Interviewer: The target is Peptidase S1 from Paracoccaceae.

Target sequence: MKTLVAAAALTLCAGAAHACPDFSYSGYGISASGSQLYSASTYQVIAGGSSDLAACGFSGYGFVAVAPDFELYYSQDGAYDLTFRLNTACDSILLINDPNGNWWWDDDSNGNLDASINVGRGVDGTYDIWVGTVGAGTCDASITFETF

Starting binder sequence: VELSREEKLKLVEDLYDRFMEAHREGNPKLKRKIYLEIMEALDGMTEEELEELPPQMKVNIYMNYRAAKAQ

The two are predicted to dock like this:
Amino acid sequence: MKTLVAAAALTLCAGAAHACPDFSYSGYGISASGSQLYSASTYQVIAGGSSDLAACGFSGYGFVAVAPDFELYYSQDGAYDLTFRLNTACDSILLINDPNGNWWWDDDSNGNLDASINVGRGVDGTYDIWVGTVGAGTCDASITFETF
Amino acid sequence: VELSREEKLKLVEDLYDRFMEAHREGNPKLKRKIYLEIMEALDGMTEEELEELPPQMKVNIYMNYRAAKAQ
């Protein structure tokens, strides 16, 4: 019954406890310092997932996995700005939870429909990172971690 | 045997502080373990007590808890 699945407590795209982005889970772990990321690091990822951000109280939109795609353990070892940027063929979004529990979101700041976030000097600690899509579905993507 | 409202809130606030420290320090196993302890503690709270949770915890933990319970 479509209505039971779709209307069961408004859990359309989320059936169970995994409906919203949850930084208690681990993503693919990356340890890097500001000086190491000066030589940019790029990773492949499938953008998208079952969590609809609009249904989770976020002011941003998009679809991401429940668990982070990546988990960066960042060491600020200099006066670097820490940046994250996507390269995708689809409309994408980037969602980050920083070491202080603050959320960062972007859908297309670099003018080519790809998301990019600059967290400034970036505090030491864990950044959980989701790579998502504007619409439902998935697409091949890459994410680049780079300091300046 | 039963914790007061104030003791429940204090317990959950302390757990959340430790959860965030594990997150900041890059200790994912401990972060997950404490998260599960928070979920268990929230199961012991009334709706009225849950509404009194600290604002950051509401944003970062409680909304996921409520989504799970709303099945």
């Amino acid at each position: 019954m479509k209505t039971l699945v779709a209307a069961a407590a408004l859990t359309l795209c989320a059936g169970a406890a995994h409906a919203c982005p949850d930084f208690s889970y681990s993503g693919y772990g990356i340890s890097a310092s500001g000086s190491q990321l000066y030589s940019a690091s790029t990773y492949q990822v499938i953008a998208g997932g079952s969590s609809d951000l609009a249904a989770c109280g976020f002011s941003g939109y998009g679809f991401v996995a429940v668990a982070p795609d990546f988990e960066l353990y960042y060491s600020q070892d200099g006066a670097y700005d820490l940046t994250f940027r996507l390269n995708t063929a689809c409309d994408s979004i980037l969602l980050i939870n920083d070491p202080n529990g603050n959320w960062w979101w972007d859908d297309d700041s670099n003018g080519n429909l790809d998301a990019s976030i600059n967290v400034g000097r970036g505090v030491d600690g864990t950044y959980d990172i989701w790579v998502g899509t504007v619409g439902a579905g998935t697409c091949d993507a890459s994410i680049t971690f780079e300091t300046f | 045997v039963e914790l007061s409202r104030e003791e429940k809130l204090k317990l959950v606030e302390d757990l959340y502080d430790r959860f965030m420290e594990a997150h900041r320090e890059g200790n994912p196993k401990l972060k997950r373990k404490i998260y599960l302890e928070i979920m268990e503690a929230l199961d012991g709270m009334t709706e009225e007590e849950l509404e009194e949770l600290p604002p950051q915890m509401k944003v970062n933990i409680y909304m996921n808890y409520r989504a799970a319970k709303a099945q």

Designer: Every structure and binding outcome here is a prediction from modelled complexes, not a measurement.

Interviewer: In the binder's first helix, His23 packs against the target's Phe23, Pro99 and Thr126 and hydrogen-bonds to the backbone of Asp98 and Thr126. Does lysine in place of His23 hurt or help?

Designer: It helps predicted binding and becomes the baseline. Lysine keeps those hydrogen bonds, adds more to the target's Asn97 and forms a salt bridge with Asp128. Its long, positive side chain probably suits this cluster of oxygens.

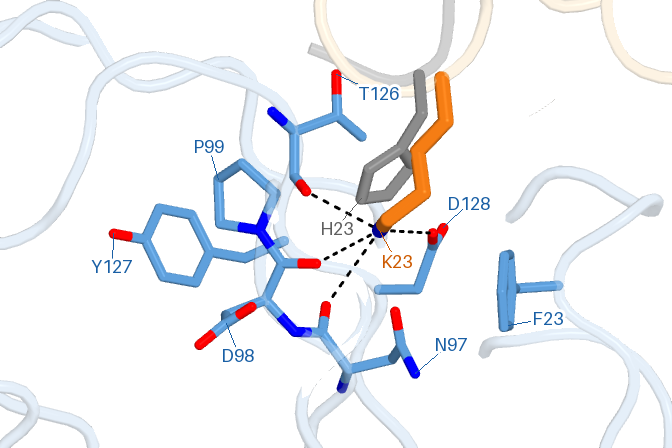
Lysine in place of His23 near the target's Asn97 and Asp128, with the old side chain gray, the new orange and target residues blue. Each close-up shows one of several predicted models, with close polar atoms joined by dashes; the text goes by what most predictions agree on, which may be fewer bonds.

Interviewer: Does isoleucine in place of that Lys23 improve complementarity?

Designer: No, predicted binding worsens sharply, with no reliable pose. Isoleucine's side chain can form neither hydrogen bonds nor a salt bridge, which likely explains it.

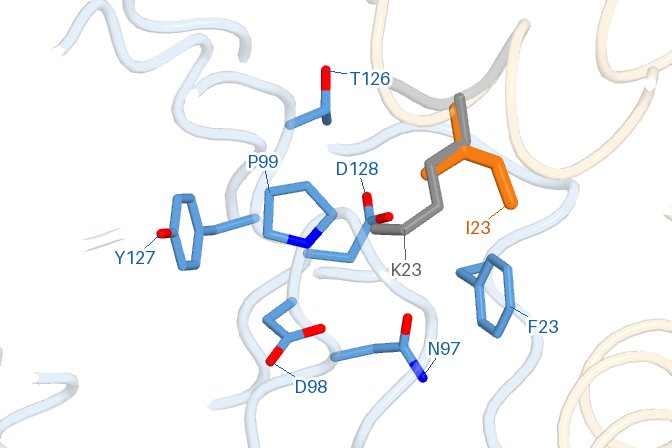
Isoleucine in place of Lys23, overlaid on the earlier pose near the target's Asn97 and Asp128.

Interviewer: Is binding diminished with glutamate in place of Lys23, plus tyrosine in place of Glu51, which has no steady target contact?

Designer: Yes, greatly; the model cannot place this mutant confidently. Glutamate would plausibly repel the target's Asp128, though the swaps aren't separated.

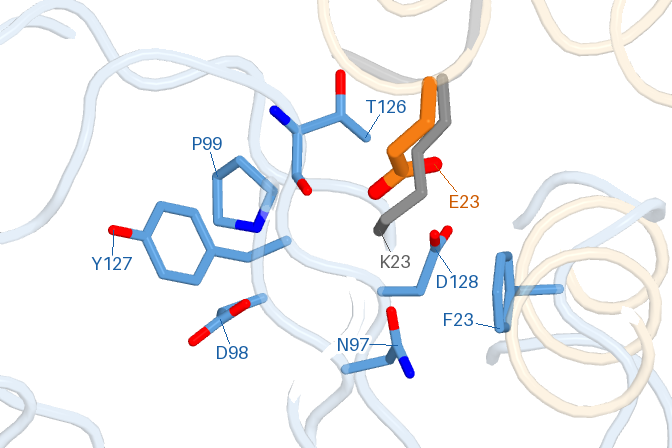
Glutamate in place of Lys23, overlaid on the earlier pose near the target's Asp128.

Interviewer: The binder's Arg32, in helix two, packs against and hydrogen-bonds to the target's Ser24 and Tyr25. Its Gln56 touches the target's Asn100 backbone and Gly101. Glutamate in place of Arg32, asparagine in place of Gln56: gain, loss or neutral?

Designer: A large predicted loss, without a dependable pose. Both side chains shorten and one reverses charge, so either might forfeit its contacts.

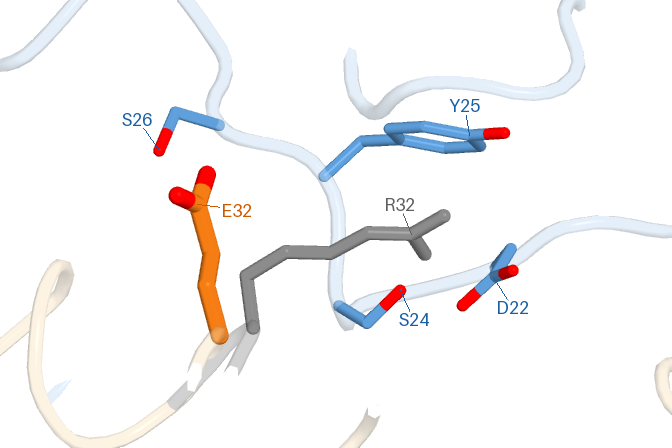
Glutamate in place of Arg32, beside the target's Asp22, Ser24 and Tyr25.

Interviewer: Glutamine in place of the salt-bridging Lys23: keep or toss?

Designer: Toss; predicted binding is far worse and the pose uncertain. Glutamine can donate hydrogen bonds, so lysine's charge and reach seem to matter.

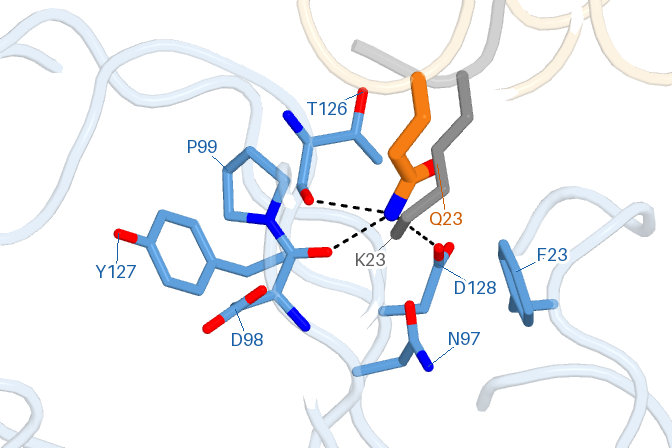
Glutamine in place of Lys23, near the target's Asn97 and Asp128.

Interviewer: The binder's loop residue Gly26 grazes the target's Tyr73 and Thr126, and its Val59 grazes Trp103. Glutamate in place of Gly26 with arginine in place of Val59 would impair recognition. True?

Designer: True, severely, in the prediction. No convincing pose emerges. Either larger, charged side chain might crowd the interface.

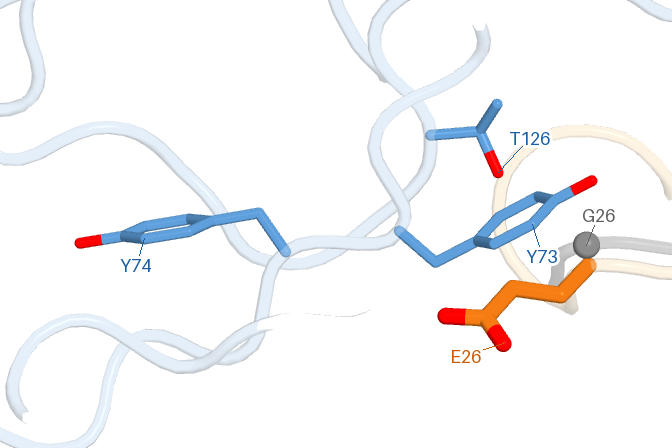
Glutamate in place of Gly26, near the target's Tyr73 and Thr126.

Interviewer: Does isoleucine in place of Lys23 hurt or help alongside alanine in place of the noncontacting Glu51?

Designer: The pair hurts predicted binding badly, leaving no trustworthy pose. Isoleucine alone does likewise, so losing lysine's bonds is probably enough.

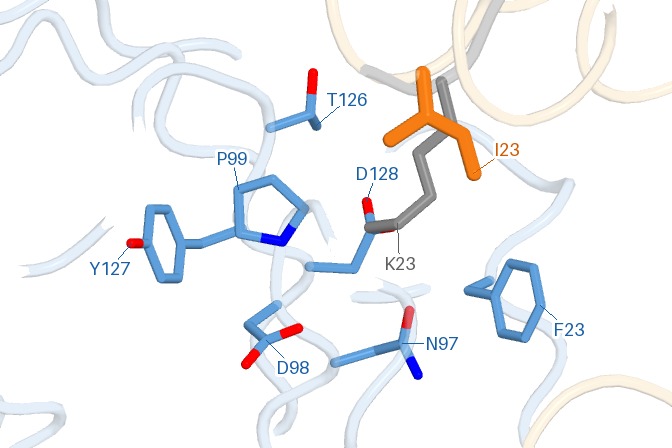
Isoleucine in place of Lys23, near the target's Asn97 and Asp128.

Interviewer: The binder's Glu2 makes no steady contact, and its Met63, in helix four, brushes the target's Cys56. Do serine in place of Glu2 and valine in place of Met63 improve the fit?

Designer: Yes, predicted binding improves, and both join the baseline. Val63 packs against the target's Cys20, while Ser2 stays clear. A compact hydrophobic side chain may fit better, but neither swap is tested alone.

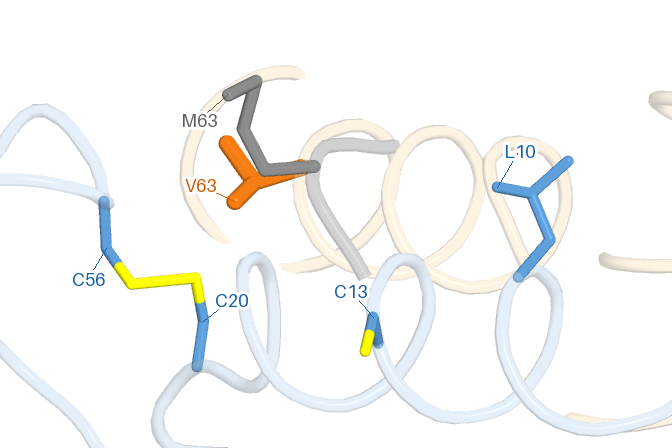
Valine in place of Met63, near the target's Cys20 and Cys56.

Interviewer: The binder's Asn64 hydrogen-bonds to the backbone of the target's Pro21 and rests against Asp22. Is binding diminished with leucine in place of Asn64?

Designer: Yes, the model says so. The pose shifts, and the binder's Leu64 and Val63 meet the target's Phe23 while its Met20 loses that contact. Here the new packing apparently doesn't repay the lost hydrogen bond.

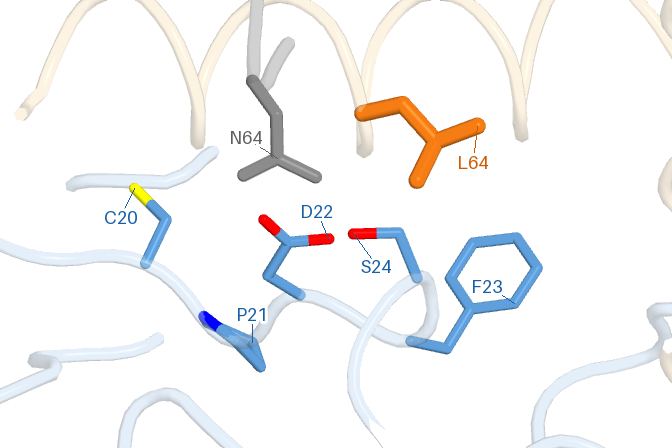
Leucine in place of Asn64, beside the target's Pro21, Asp22 and Phe23.

Interviewer: How would you label leucine in place of Asn64 plus threonine in place of Ile34, which has no steady target contact?

Designer: A large predicted loss. The pose shifts, and Leu64 again takes up the target's Phe23 as the binder's Met20 leaves it. Thr34 stays clear, so contacts don't explain the deeper drop.

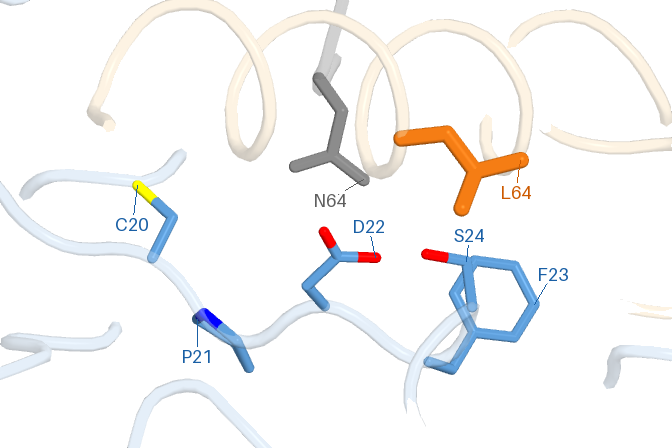
Leucine in place of Asn64, near the target's Pro21 and Phe23.

Interviewer: Keep or toss leucine in place of Asn64 with glutamate in place of Pro55, a loop residue off the interface?

Designer: Toss; modelled binding is much worse. In a shifted pose, the binder's Arg66 gains the target's Cys56, but its Lys23 loses a hydrogen bond to Asn97 and its packing on Pro99. Glu55 makes no steady contact, though removing proline may loosen the loop.

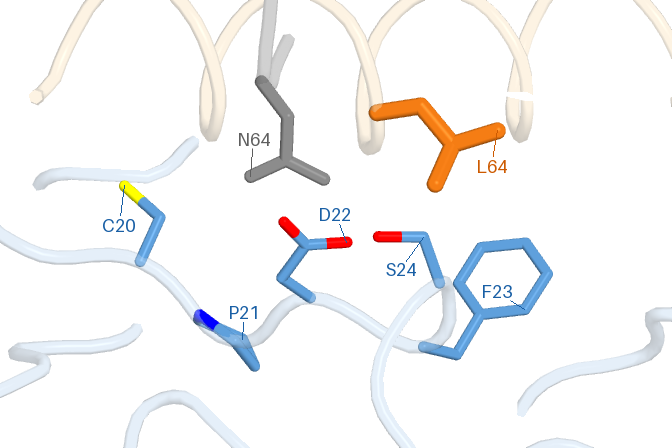
Leucine in place of Asn64, alongside the target's Asp22 and Phe23.

Interviewer: Leucine in place of Asn64 with isoleucine in place of Leu53, another noncontacting loop residue, would impair recognition. True?

Designer: True, as predicted here. Leu64 lies against the target's Cys20 and Asp22, perhaps a poor trade for the hydrogen bond. Ile53 stays off the target.

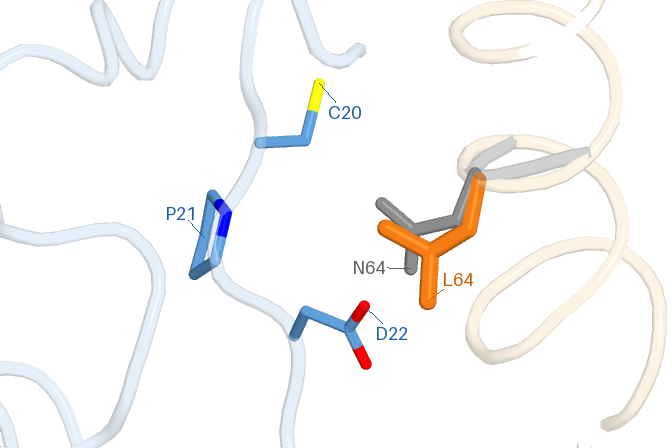
Leucine in place of Asn64 near the target's Cys20 and Asp22, with the old binder overlaid on the new pose.

Interviewer: Neither Glu21 nor Ala68 of the binder steadily touches the target. Do glutamine in place of Glu21 and histidine in place of Ala68 hurt or help?

Designer: Together they hurt predicted binding greatly, and the pose is unreliable. The contacts offer no explanation.

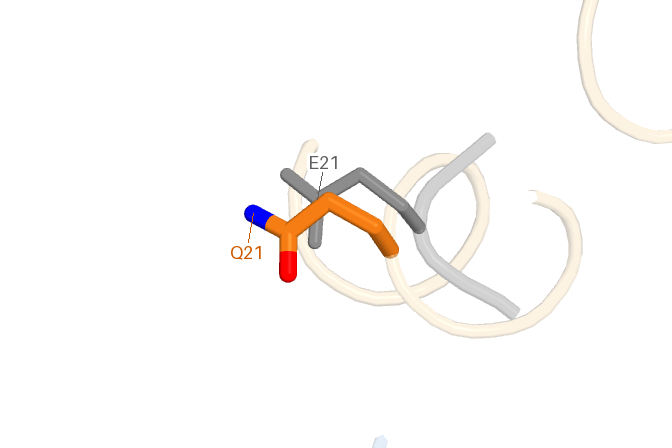
Glutamine in place of Glu21, with no target residue close enough to draw.

Interviewer: Does leucine in place of Asn64 improve complementarity when paired with valine in place of the noncontacting Ile61?

Designer: No, computed binding worsens steeply, with no settled pose. Trimming Ile61 might disturb the binder's own packing, but that is conjecture.

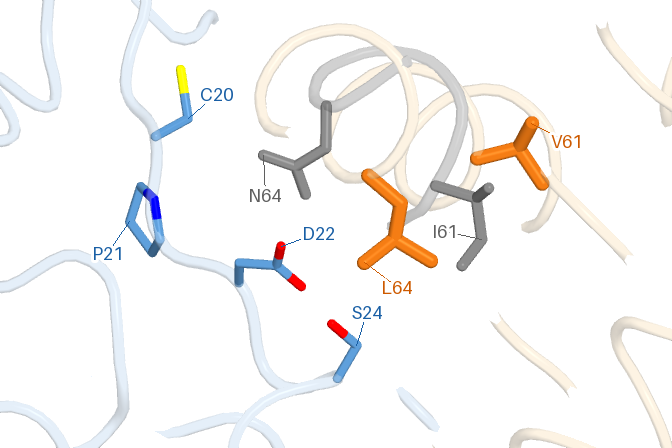
Leucine in place of Asn64 and valine in place of Ile61, overlaid on the earlier pose near the target's Pro21 and Asp22.

Interviewer: The binder's Tyr35, in helix two, packs against the target's Ser24. Is binding diminished with glycine in place of Tyr35 and leucine in place of Asn64?

Designer: No, it is predicted to be enhanced, and both enter the baseline. Gly35 only skims the target's Ser24, and the pose shifts. The binder's Leu64 meets Phe23, its Pro28 meets Tyr73 and its Lys31 forms a salt bridge with Asp128, though its Gln56 loses contacts. Since leucine alone fares worse, removing the bulky ring probably lets the shifted binder seat better.

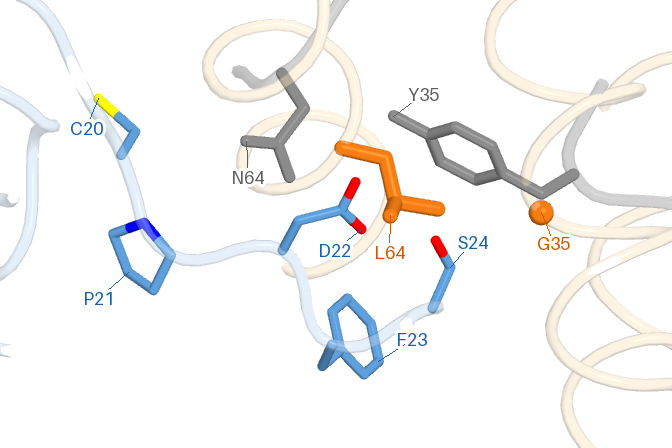
Leucine in place of Asn64 and glycine in place of Tyr35, near the target's Phe23 and Ser24.

Interviewer: The binder's Lys23 retains its bonds, and its Ala67 rests on the target's Asp22. Threonine in place of Lys23, histidine in place of Ala67: gain, loss or neutral?

Designer: A heavy predicted loss, with no credible pose. Threonine is short and uncharged, so probably cannot replace lysine's bonds; histidine may also crowd the target.

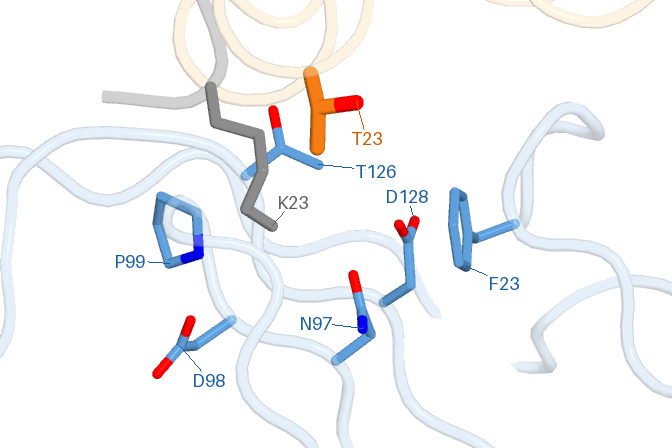
Threonine in place of Lys23, near the target's Asn97 and Asp128.

Interviewer: Isoleucine in place of Leu53 and histidine in place of Ala68, both at noncontacting positions: keep or toss?

Designer: Keep; predicted binding improves, making this the baseline. Neither new residue steadily touches the target, so contacts don't explain it. Each appears in an earlier losing pair, which shows how little a pair reveals about one swap.

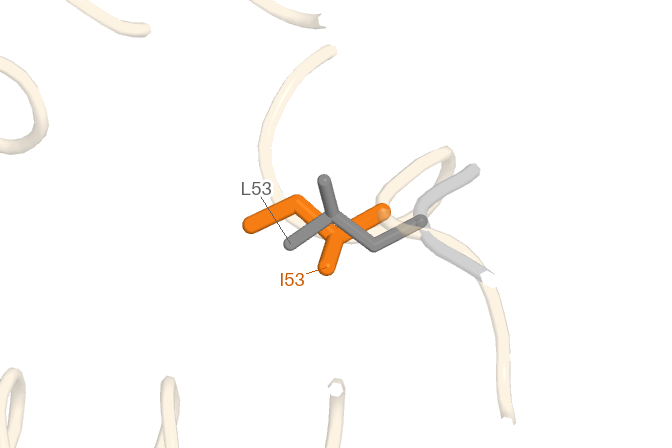
Isoleucine in place of Leu53, with the old binder overlaid on the new pose and no target residue close enough to draw.

Interviewer: The binder's Val63 now packs against the target's Phe23, Phe58 and Trp103, and its Leu64 against Phe23. Glutamate in place of Val63 with tryptophan in place of Leu64 would impair recognition. True?

Designer: True; predicted recognition falls drastically, and the pose is in doubt. Burying a charge among aromatic rings is likely costly, and tryptophan may be too large.

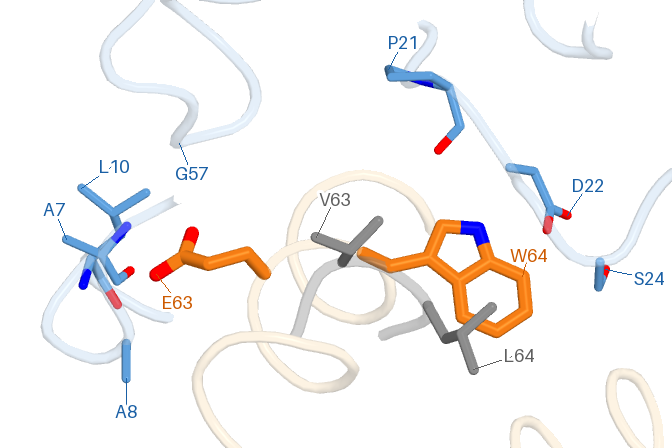
Tryptophan in place of Leu64 and glutamate in place of Val63, overlaid on the earlier pose near the target's Pro21 and Asp22.

Interviewer: Which design comes out best?

Designer: The one carrying Ser2, Lys23, Gly35, Ile53, Val63, Leu64 and His68. It is predicted to bind far better than the start, with a confident interface.

Its sequence is: VSLSREEKLKLVEDLYDRFMEAKREGNPKLKRKIGLEIMEALDGMTEEELEEIPPQMKVNIYVLYRAHKAQ

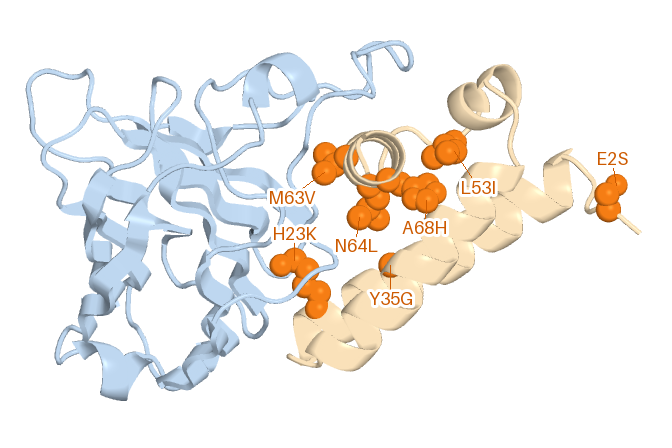
The final complex, with the target pale blue, the binder pale orange and side chains that differ from the start as orange spheres.

Interviewer: What does this target want from a binder?

Designer: The predictions favor positive side chains facing its acidic residues: the binder's Lys23 at Asp128 and the Asn97 pocket, Lys31 at Glu71 and Asp128, and Arg32 at Asp22, Ser24 and Tyr25. They also favor hydrophobic packing around the target's Phe23, supplied by the binder's Phe19, Val63 and Leu64, while its Asn60 hydrogen-bonds to Gly101 and Trp103. Leu64 is favored only alongside Gly35.

They disfavor uncharged or acidic replacements for Lys23. Glutamate at binder positions 26, 32 or 63 and tryptophan at 64 also look risky, though each is seen only in a pair.